# Shaping a nanobody against phosphoribosylaminoimidazole-succinocarboxamide synthase 1

The surface this nanobody covers on phosphoribosylaminoimidazole-succinocarboxamide synthase 1 takes in a positively charged N-terminal strand, neighbouring strands and loops, and hydrophobic side chains on nearby helices.

Target sequence: MTTRRKKIYEGKAKILYEGPEPGTLIQYFKDDATAFNAQKKAILEGKGVINNRISEYIMTRLNGIGVQNHFIRRLNLREQLIKEVEIVPLEVVVRNIAAGSIATRLGLTEGQPLPRSIIEFYYKDDKLGDPMVTEEHITAFNWAATQEIDDMMAMALRVNDYLSGLFAGVGITLVDFKVEFGRVYEGDFSRVILADEISPDSCRLWDTVTNEKLDKDRFRRDLGNVIESYTEVARRLGIMKEMPTVIQGGVH

Starting nanobody: DVQLVESGGGLVQPGGSLRLSCAYSGSTSGLTNVDWYRQAPGKERELVAGILLTGVIYADSTNYADSVKGRFTISRDSAKNTVYLQMNSLKPEDTAVYYCNALEPDEEYLYEYWGQGTQVTVSS

Here is the predicted structure of the unmutated complex.
């Protein structure tokens, strides 16, 4: 027996296919890694499998504390069933410690604690390189309404509080993370919910004692051991157990 | 274009063992993973175990439902285009039709291939 589901959208690390029921999609997790507006590319075998499990773990728990999101369930190693949403064309970043673009933009030292958690908005447009935008830009161009911005900010800060505690409990510092939002419609009303994923691809995660990077910065900076580090995050969260890592190829 | 054929089902006593086989054939170079599902009478089809077909073994190339961890082992023989499910310490709750499933992502579609299923009955 064969079924087929039409591809709706292909992103850098994920593909969206038609879901089995109206109002659902299948989110397929690729092994593709990209950085610097797609100028750096690689295939990191197994990345999608690890991120699928990490995002399932986090999104499930966020639903349990009232942070609504598109995750319904994990289907297998590479697929999730998700709610279909109208994507808000923004990336919402919460920063706790100076790293990445905030450090270069504001002349901060990497690792410097910020005075408080800072929310930044970026407009999703690959041709423009996802530029940083203000709330004035967002409302003036009607990318989101004022109430939607307030809701996204409130949810992003709740995610930040939850993730900071979750990771601190396993010896990991949450430096920053990116989330995306989508609209869902129920009759005459709409609301924003979390979309996309939360994983080492979308967070900066440092070992609290050593400051070792356990996230996509290892790919960005050619530090090696990217998959090993993503696996370590999953292991510390208790969602992956240690497995034999011996590669079998006969007698060598 | 891709065909999956399950075999190795049957009747077994509690505590016994069976090995299921899923042979995949046709245009199989695009397949990314193979999963075993099962469906007991009156229940929804559920994932049992999965394995990646691509790459070398690294972190978590296999996946298991909690109810079968430690008892079931999924493996592959790429030379024979076959995925195995070794089922040990079988329980009456493992009684179901077992289905093999494979995925093929394409430029326009995600293709899902299913076998016809093989019956496993665990009964004293």
């Amino acid at each position: 027996m064969t079924t087929r589901r039409k591809k709706i959208y292909e992103g850098k690390a994920k593909i969206l296919y038609e879901g089995p029921e109206p109002g659902t999609l299948i989110q397929y997790f690729k092994d593709d890694a990209t950085a610097f507006n797609a100028q750096k590319k690689a295939i990191l075998e197994g990345k999608g499998v690890i991120n699928n499990r990490i995002s399932e773990y986090i999104m499930t728990r966020l639903n349990g504390i009232g942070v609504q999101n598109h995750f319904i369930r994990r289907l297998n190693l590479r697929e999730q069933l998700i709610k279909e949403v109208e994507i808000v064309p923004l990336e919402v970043v919460v920063r706790n410690i100076a790293a990445g673009s905030i450090a270069t933009r504001l002349g901060l030292t990497e690792g410097q604690p910020l005075p408080r958690s800072i929310i930044e908005f970026y407009y999703k447009d690959d041709k423009l390189g996802d530029p940083m935008v203000t709330e004035e830009h967002i409302t003036a161009f009607n990318w989101a309404a004022t109430q939607e911005i307030d809701d996204m900010m409130a949810m992003a800060l709740r995610v930040n509080d939850y993730l900071s505690g979750l990771f601190a409990g396993v010896g990991i510092t949450l430096v920053d993370f990116k989330v995306e939002f989508g609209r869902v419609y129920e009759g005459d009303f709409s609301r924003v919910i979390l979309a996309d994923e939360i994983s080492p691809d979308s967070c900066r995660l440092w070992d609290t004692v050593t400051n070792e990077k356990l996230d996509k910065d290892r790919f960005r900076r050619d530090l090696g051991n990217v998959i090993e580090s993503y696996t370590e995050v999953a292991r510390r969260l208790g969602i992956m157990k240690e497995m034999p890592t011996v590669i079998q190829g006969g007698v060598h | 274009d891709v065909q999956l054929v399950e075999s190795g089902g049957g009747l077994v006593q509690p505590g016994g063992s069976l090995r299921l086989s899923c042979a995949y054939s046709g245009s199989t170079s695009g397949l990314t993973n193979v999963d075993w599902y099962r469906q007991a009478p009156g229940k929804e089809r559920e994932l049992v175990a999965g394995i990646l077909l691509t790459g070398v073994i690294y972190a978590d190339s296999t996946n298991y439902a909690d109810s079968v961890k430690g008892r079931f082992t999924i493996s592959r023989d790429s030379a024979k285009n076959t995925v195995y499910l070794q089922m040990n310490s079988l329980k009456p709750e493992d009684t179901a039709v077992y289905y093999c499933n494979a995925l093929e992502p394409d430029e326009e579609y995600l293709y899902e291939y299913w076998g016809q299923g093989t019956q496993v009955t665990v009964s004293s």

All structures and binding effects here are inferred by computation, not measured. Numbering is sequential along each chain rather than by an antibody scheme. Changes are always in the binder, and each variant is built from, and compared with, the best design so far.

## CDR3 and the target's first strand

Problem: What does Leu52Phe + Glu107Gln + Leu110Arg do? Leu52 touches target Val49 and Leu77, Glu107's backbone hydrogen-bonds to target Lys7, and Leu110 pairs backbones with target Arg5 while resting on target Tyr17.

Solution: Predicted binding is greatly reduced. No reliable complex emerges, so contacts cannot identify the cause.

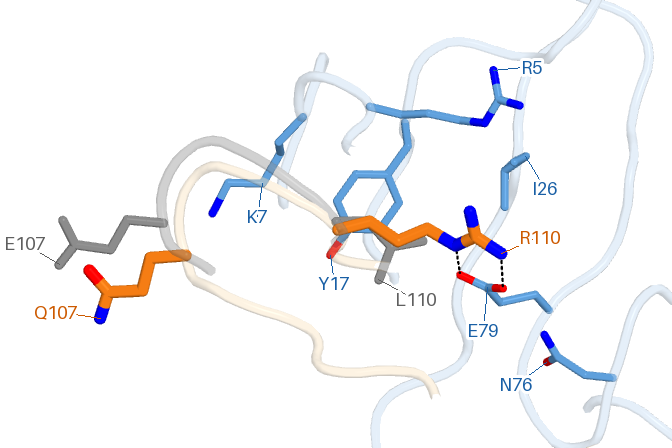
Leu110Arg and Glu107Gln near target Arg5, Lys7 and Tyr17, with old side chains gray, new ones orange and target residues blue. These views use one predicted model apiece and draw its polar contacts as dashes; some don't hold up in repeat predictions, and the text doesn't count them.

Problem: How does Tyr109Phe + Tyr113Val fare? Tyr109 lies along target Arg4, Arg5 and Lys6, and Tyr113 against target Thr2.

Solution: It underperforms in silico. Phe109 loses target Arg5, and Val113 only grazes the strand. Either the missing hydroxyl at 109 or the missing ring at 113 could be responsible.

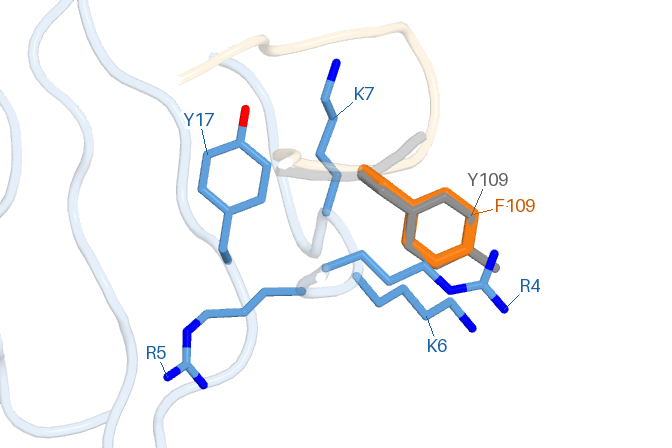
Tyr109Phe beside target Arg4, Arg5 and Lys6.

## CDR1, CDR2 and the wider interface

Problem: What follows from Asn33Asp + Asp35His? Asn33 has no stable partner, and Asp35 only brushes target Asn76 and Leu77.

Solution: The pair is predicted to be beneficial and is carried forward. Asp33 forms a salt bridge with target Arg78, while His35 settles against target Asn76 and Leu77, hydrogen-bonding to the latter's backbone. Complementary charge and closer fit may both help.

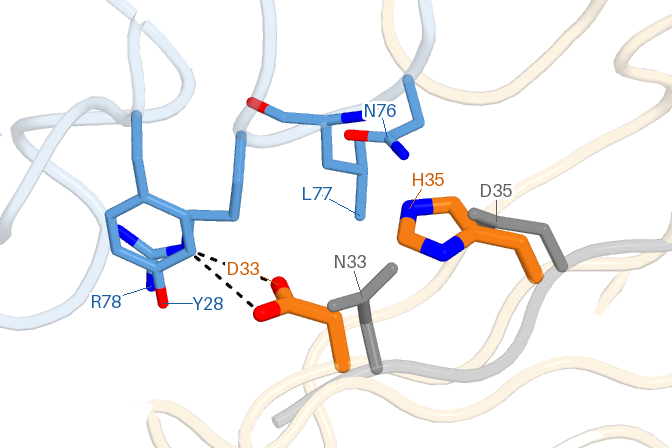
Asn33Asp and Asp35His facing target Asn76, Leu77 and Arg78.

Problem: What about Tyr58Gly + Glu107Asp + Glu112Asn? Tyr58 touches target Gly46, Ile50 and Ile227, and Glu107's backbone bonds to target Lys7. Glu112 pairs with target Thr3 and bridges to target Arg5, near the like-charged target Glu79.

Solution: Predicted binding is essentially unchanged, and the variant is set aside. The backbone bonds survive, while Gly58 gives up the ring's packing. Asn112 sheds both an attraction and a repulsion, which may cancel.

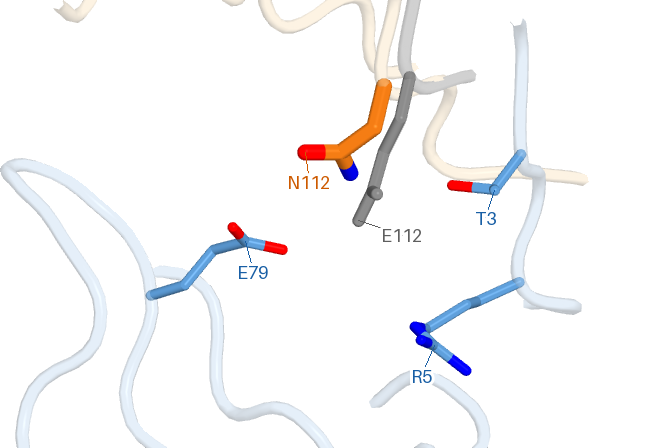
Glu112Asn among target Thr3, Arg5 and Glu79.

Problem: What comes of Thr54Arg + Ile57Leu + Tyr113Phe? Thr54 scarcely reaches target Glu45, Ile57 has no lasting contact, and Tyr113 rests on target Thr2.

Solution: This variant is expected to enhance affinity, and all three changes are kept. Arg54 forms a salt bridge with target Glu45, Leu57 meets target Ile247, and Phe113 stays on target Thr2. The new charge pair plausibly contributes, though no change is tested alone.

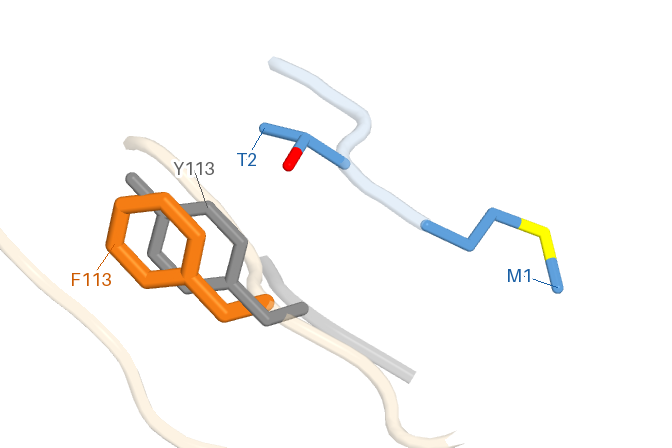
Tyr113Phe beside target Met1 and Thr2.

Problem: How does Tyr58Pro + Pro105Asp + Glu107Thr compare? Tyr58 now touches target Ile227 and Pro244 and hydrogen-bonds to target Glu228. Pro105 rests on target Tyr28, and Glu107's backbone bonds to target Lys7.

Solution: It is predicted to be strongly deleterious, with no dependable placement on the target. Adding one proline and removing another may disturb both loops.

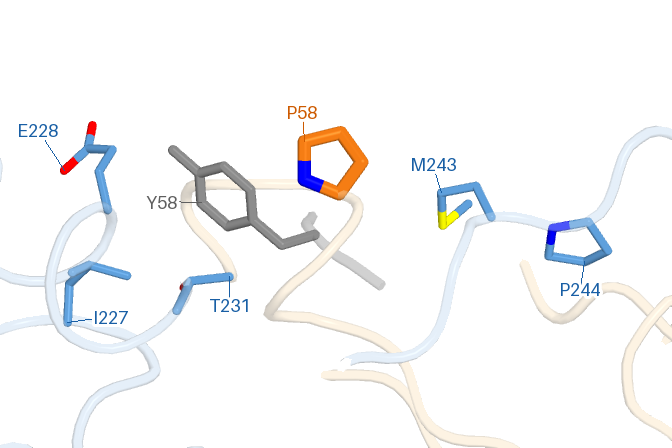
Tyr58Pro near target Ile227, Glu228 and Pro244.

Problem: What happens with Asp33Ser + Tyr58Phe + Leu110Pro? Asp33 bridges to target Arg78, Tyr58 bonds to target Glu228, and Leu110 pairs with target Arg5 while covering target Tyr17 and Tyr28.

Solution: Predicted binding falls steeply, and the binder's position becomes uncertain. Proline lacks the amide hydrogen used in strand pairing and serine lacks a charge, so either could contribute.

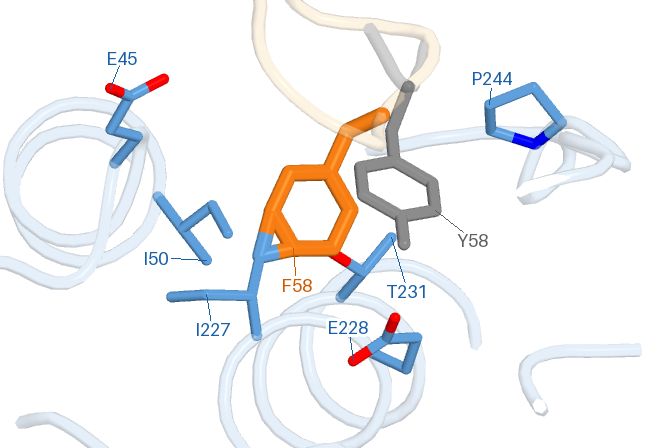
Tyr58Phe near target Ile227, Glu228 and Pro244.

## Packing against the sheet and helices

Problem: What is the effect of Leu103Trp + Pro105Leu + Tyr109Arg? Leu103 touches target Tyr28 and Glu79, Pro105 shares that tyrosine, and Tyr109 spans target Arg4 to Lys6.

Solution: The variant underperforms badly in silico and yields no trustworthy complex. Larger side chains may crowd target Tyr28, and Arg109 would bring positive charge to an already positive strand.

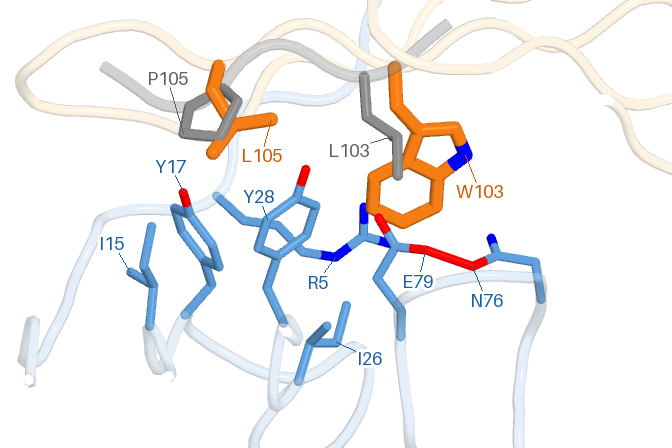
Leu103Trp and Pro105Leu near target Ile15, Tyr28 and Glu79.

Problem: Where does Tyr58Gly + Leu103Ala + Phe113Tyr lead? Tyr58 contacts target Ile227, Glu228 and Pro244, Leu103 meets target Tyr28 and Glu79, and Phe113 touches target Thr2.

Solution: Predicted binding is improved, making this the best design so far. Gly58 and Ala103 make no lasting contacts, and the restored Tyr113 keeps target Thr2. Leu57 now lies against target Gly46 and Val49, so removing bulk may let CDR2 seat better.

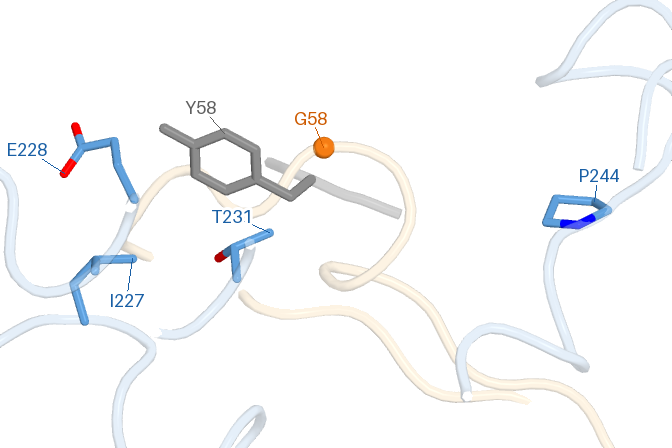
Tyr58Gly near target Ile227, Glu228 and Pro244.

Problem: What does Leu57Val + Tyr109Ser do? Leu57 covers target Gly46, Val49 and Ile50, and Tyr109 runs along target Arg4 to Lys6.

Solution: It is expected to reduce affinity sharply. Val57 loses its patch, and Ser109 retains only target Arg4, with a hydrogen bond. Both side chains seem too short to maintain the packing.

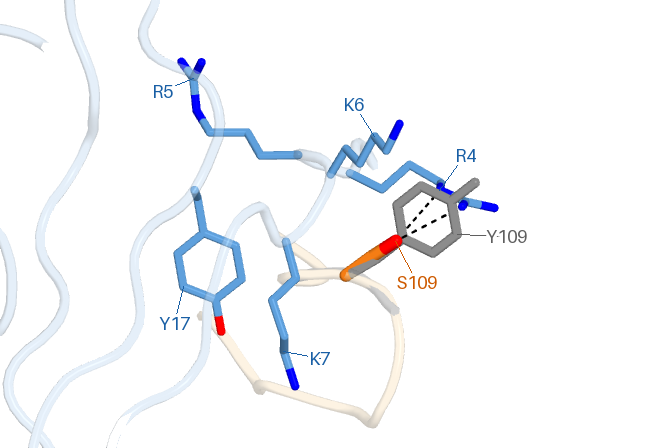
Tyr109Ser beside target Arg4, Arg5 and Lys6.

## Charged partners and the strand edge

Problem: How does Asp33Gly + Tyr111His + Tyr113Lys fare? Asp33 bridges to target Arg78, while the tyrosines lean on target Arg4 and Thr2, respectively.

Solution: Predicted binding is much reduced, and no convincing arrangement is found. Losing a salt bridge while placing lysine beside a positive strand is a possible explanation.

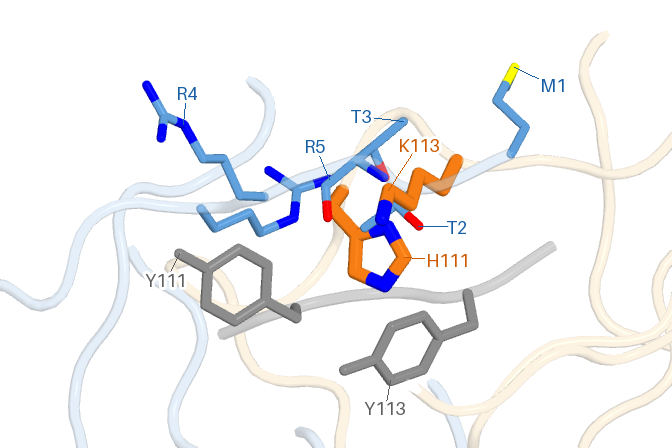
Tyr111His and Tyr113Lys, laid onto the earlier design's pose, near target Thr2 and Arg4.

Problem: What about Asp33Asn + Arg54Asn? The old residues form salt bridges with target Arg78 and Glu45, respectively.

Solution: The pair is predicted to be deleterious. Asn33 hardly reaches its partner, and although Asn54 hydrogen-bonds to target Glu45, binder Gly55 stops doing so. Neutral amides appear to be poor substitutes for one or both charges.

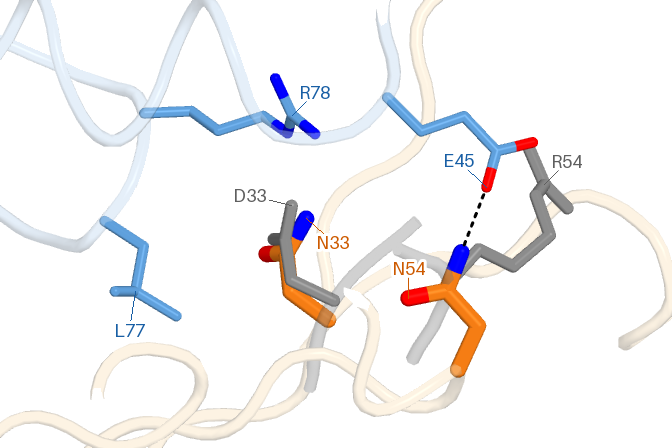
Asp33Asn and Arg54Asn with target Glu45, Leu77 and Arg78.

Problem: What follows from Ile51Val + Leu52Ile + Glu112Trp? Ile51 grazes target Leu77, Leu52 touches target Val49, and Glu112 bonds to target Thr3 and Arg5 near target Glu79.

Solution: The variant is predicted to be roughly neutral and is not kept. Trp112 preserves the backbone pairing and trades the salt bridge for broad packing and a hydrogen bond to target Glu79. Val51 and Ile52 touch only lightly. Gains and losses may balance.

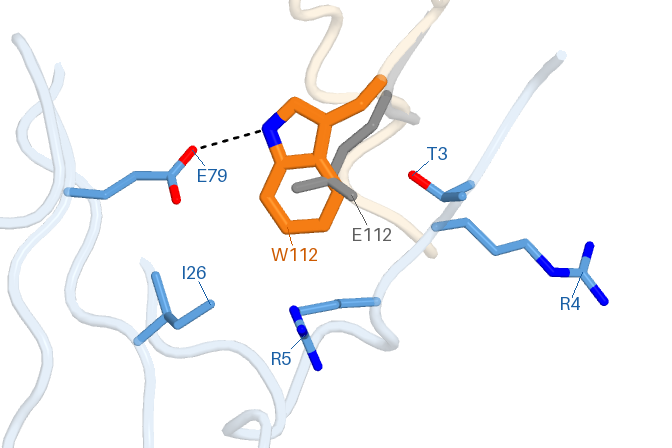
Glu112Trp among target Thr3, Arg5, Ile26 and Glu79.

Problem: How does Leu57Ile + Leu110Arg + Tyr111His compare? Leu57 covers target Gly46, Val49 and Ile50, Leu110 sits on target Tyr17 and Tyr28, and Tyr111 on target Arg4.

Solution: It underperforms by a wide margin in silico. Arg110 gains a salt bridge to target Glu79 but loses target Tyr28, Ile57 keeps only target Gly46, and His111 stays on target Arg4. Lost hydrophobic packing probably outweighs the new attraction.

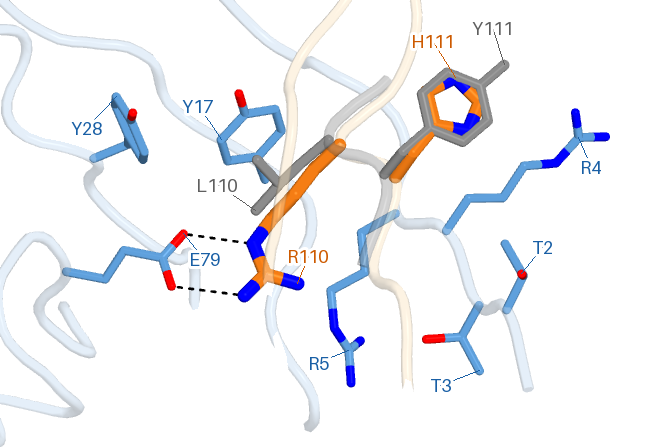
Leu110Arg and Tyr111His near target Arg4, Tyr17, Tyr28 and Glu79.

Problem: What comes of Glu107Trp + Leu110Tyr? Glu107's backbone bonds to target Lys7, and Leu110 pairs with target Arg5 while touching target Tyr17 and Tyr28.

Solution: A large reduction in affinity is expected. Those contacts persist, and Tyr110 adds a hydrogen bond to target Glu79, but binder Tyr109 loses target Arg5 and binder Gly55 loses target Glu45. Extra bulk may shift the binder, though the contacts hardly explain so large an effect.

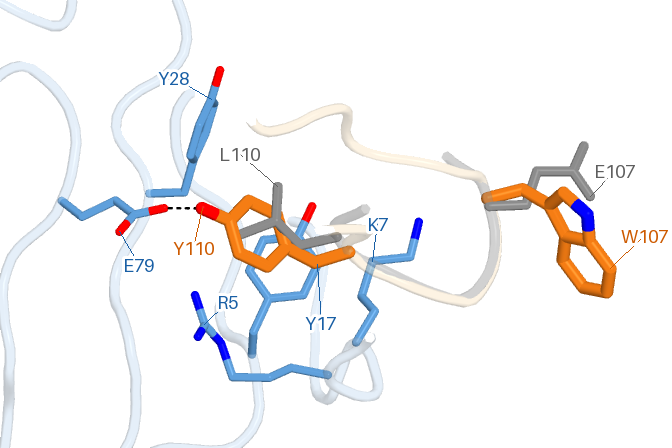
Glu107Trp and Leu110Tyr near target Lys7, Tyr17, Tyr28 and Glu79.

## What this target wants from a binder

The best design overall carries Asn33Asp + Asp35His + Thr54Arg + Ile57Leu + Tyr58Gly + Leu103Ala and far outperforms the starting nanobody in silico, with a confidently modelled interface.

Final sequence: DVQLVESGGGLVQPGGSLRLSCAYSGSTSGLTDVHWYRQAPGKERELVAGILLRGVLGADSTNYADSVKGRFTISRDSAKNTVYLQMNSLKPEDTAVYYCNAAEPDEEYLYEYWGQGTQVTVSS

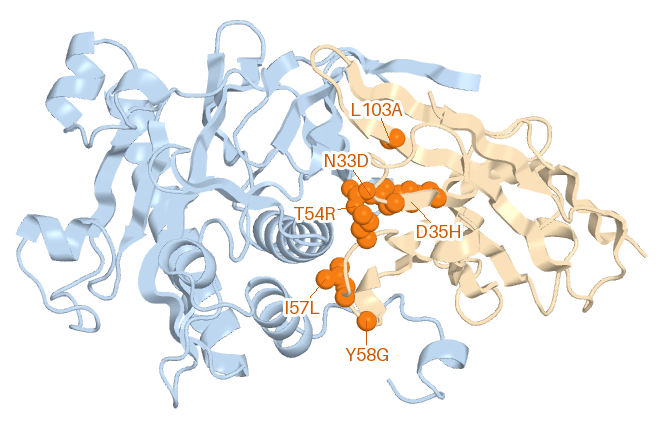
The final complex, with the target pale blue, the binder pale orange and side chains that differ from the start as orange spheres.

The predictions favor a binder whose positions 108, 110, 112 and 114 pair backbones with the target's first strand. Along that stretch they prefer tyrosines at 109 and 111, an aromatic ring at 113, and leucine at 110 against target Tyr17 and Tyr28. The side chain at 112 appears more flexible in identity.

Elsewhere they favor matched charges, with Asp33 facing target Arg78 and Arg54 facing target Glu45. His35 suits target Asn76 and Leu77, and Leu57 suits target Val49 and Ile50, accompanied by small residues at binder positions 58 and 103.

They disfavor proline within the paired strand, added positive charge beside it, branching close to the backbone at 57, and removal of the salt bridges at 33 and 54. Because the changes come in groups, each preference remains an inference.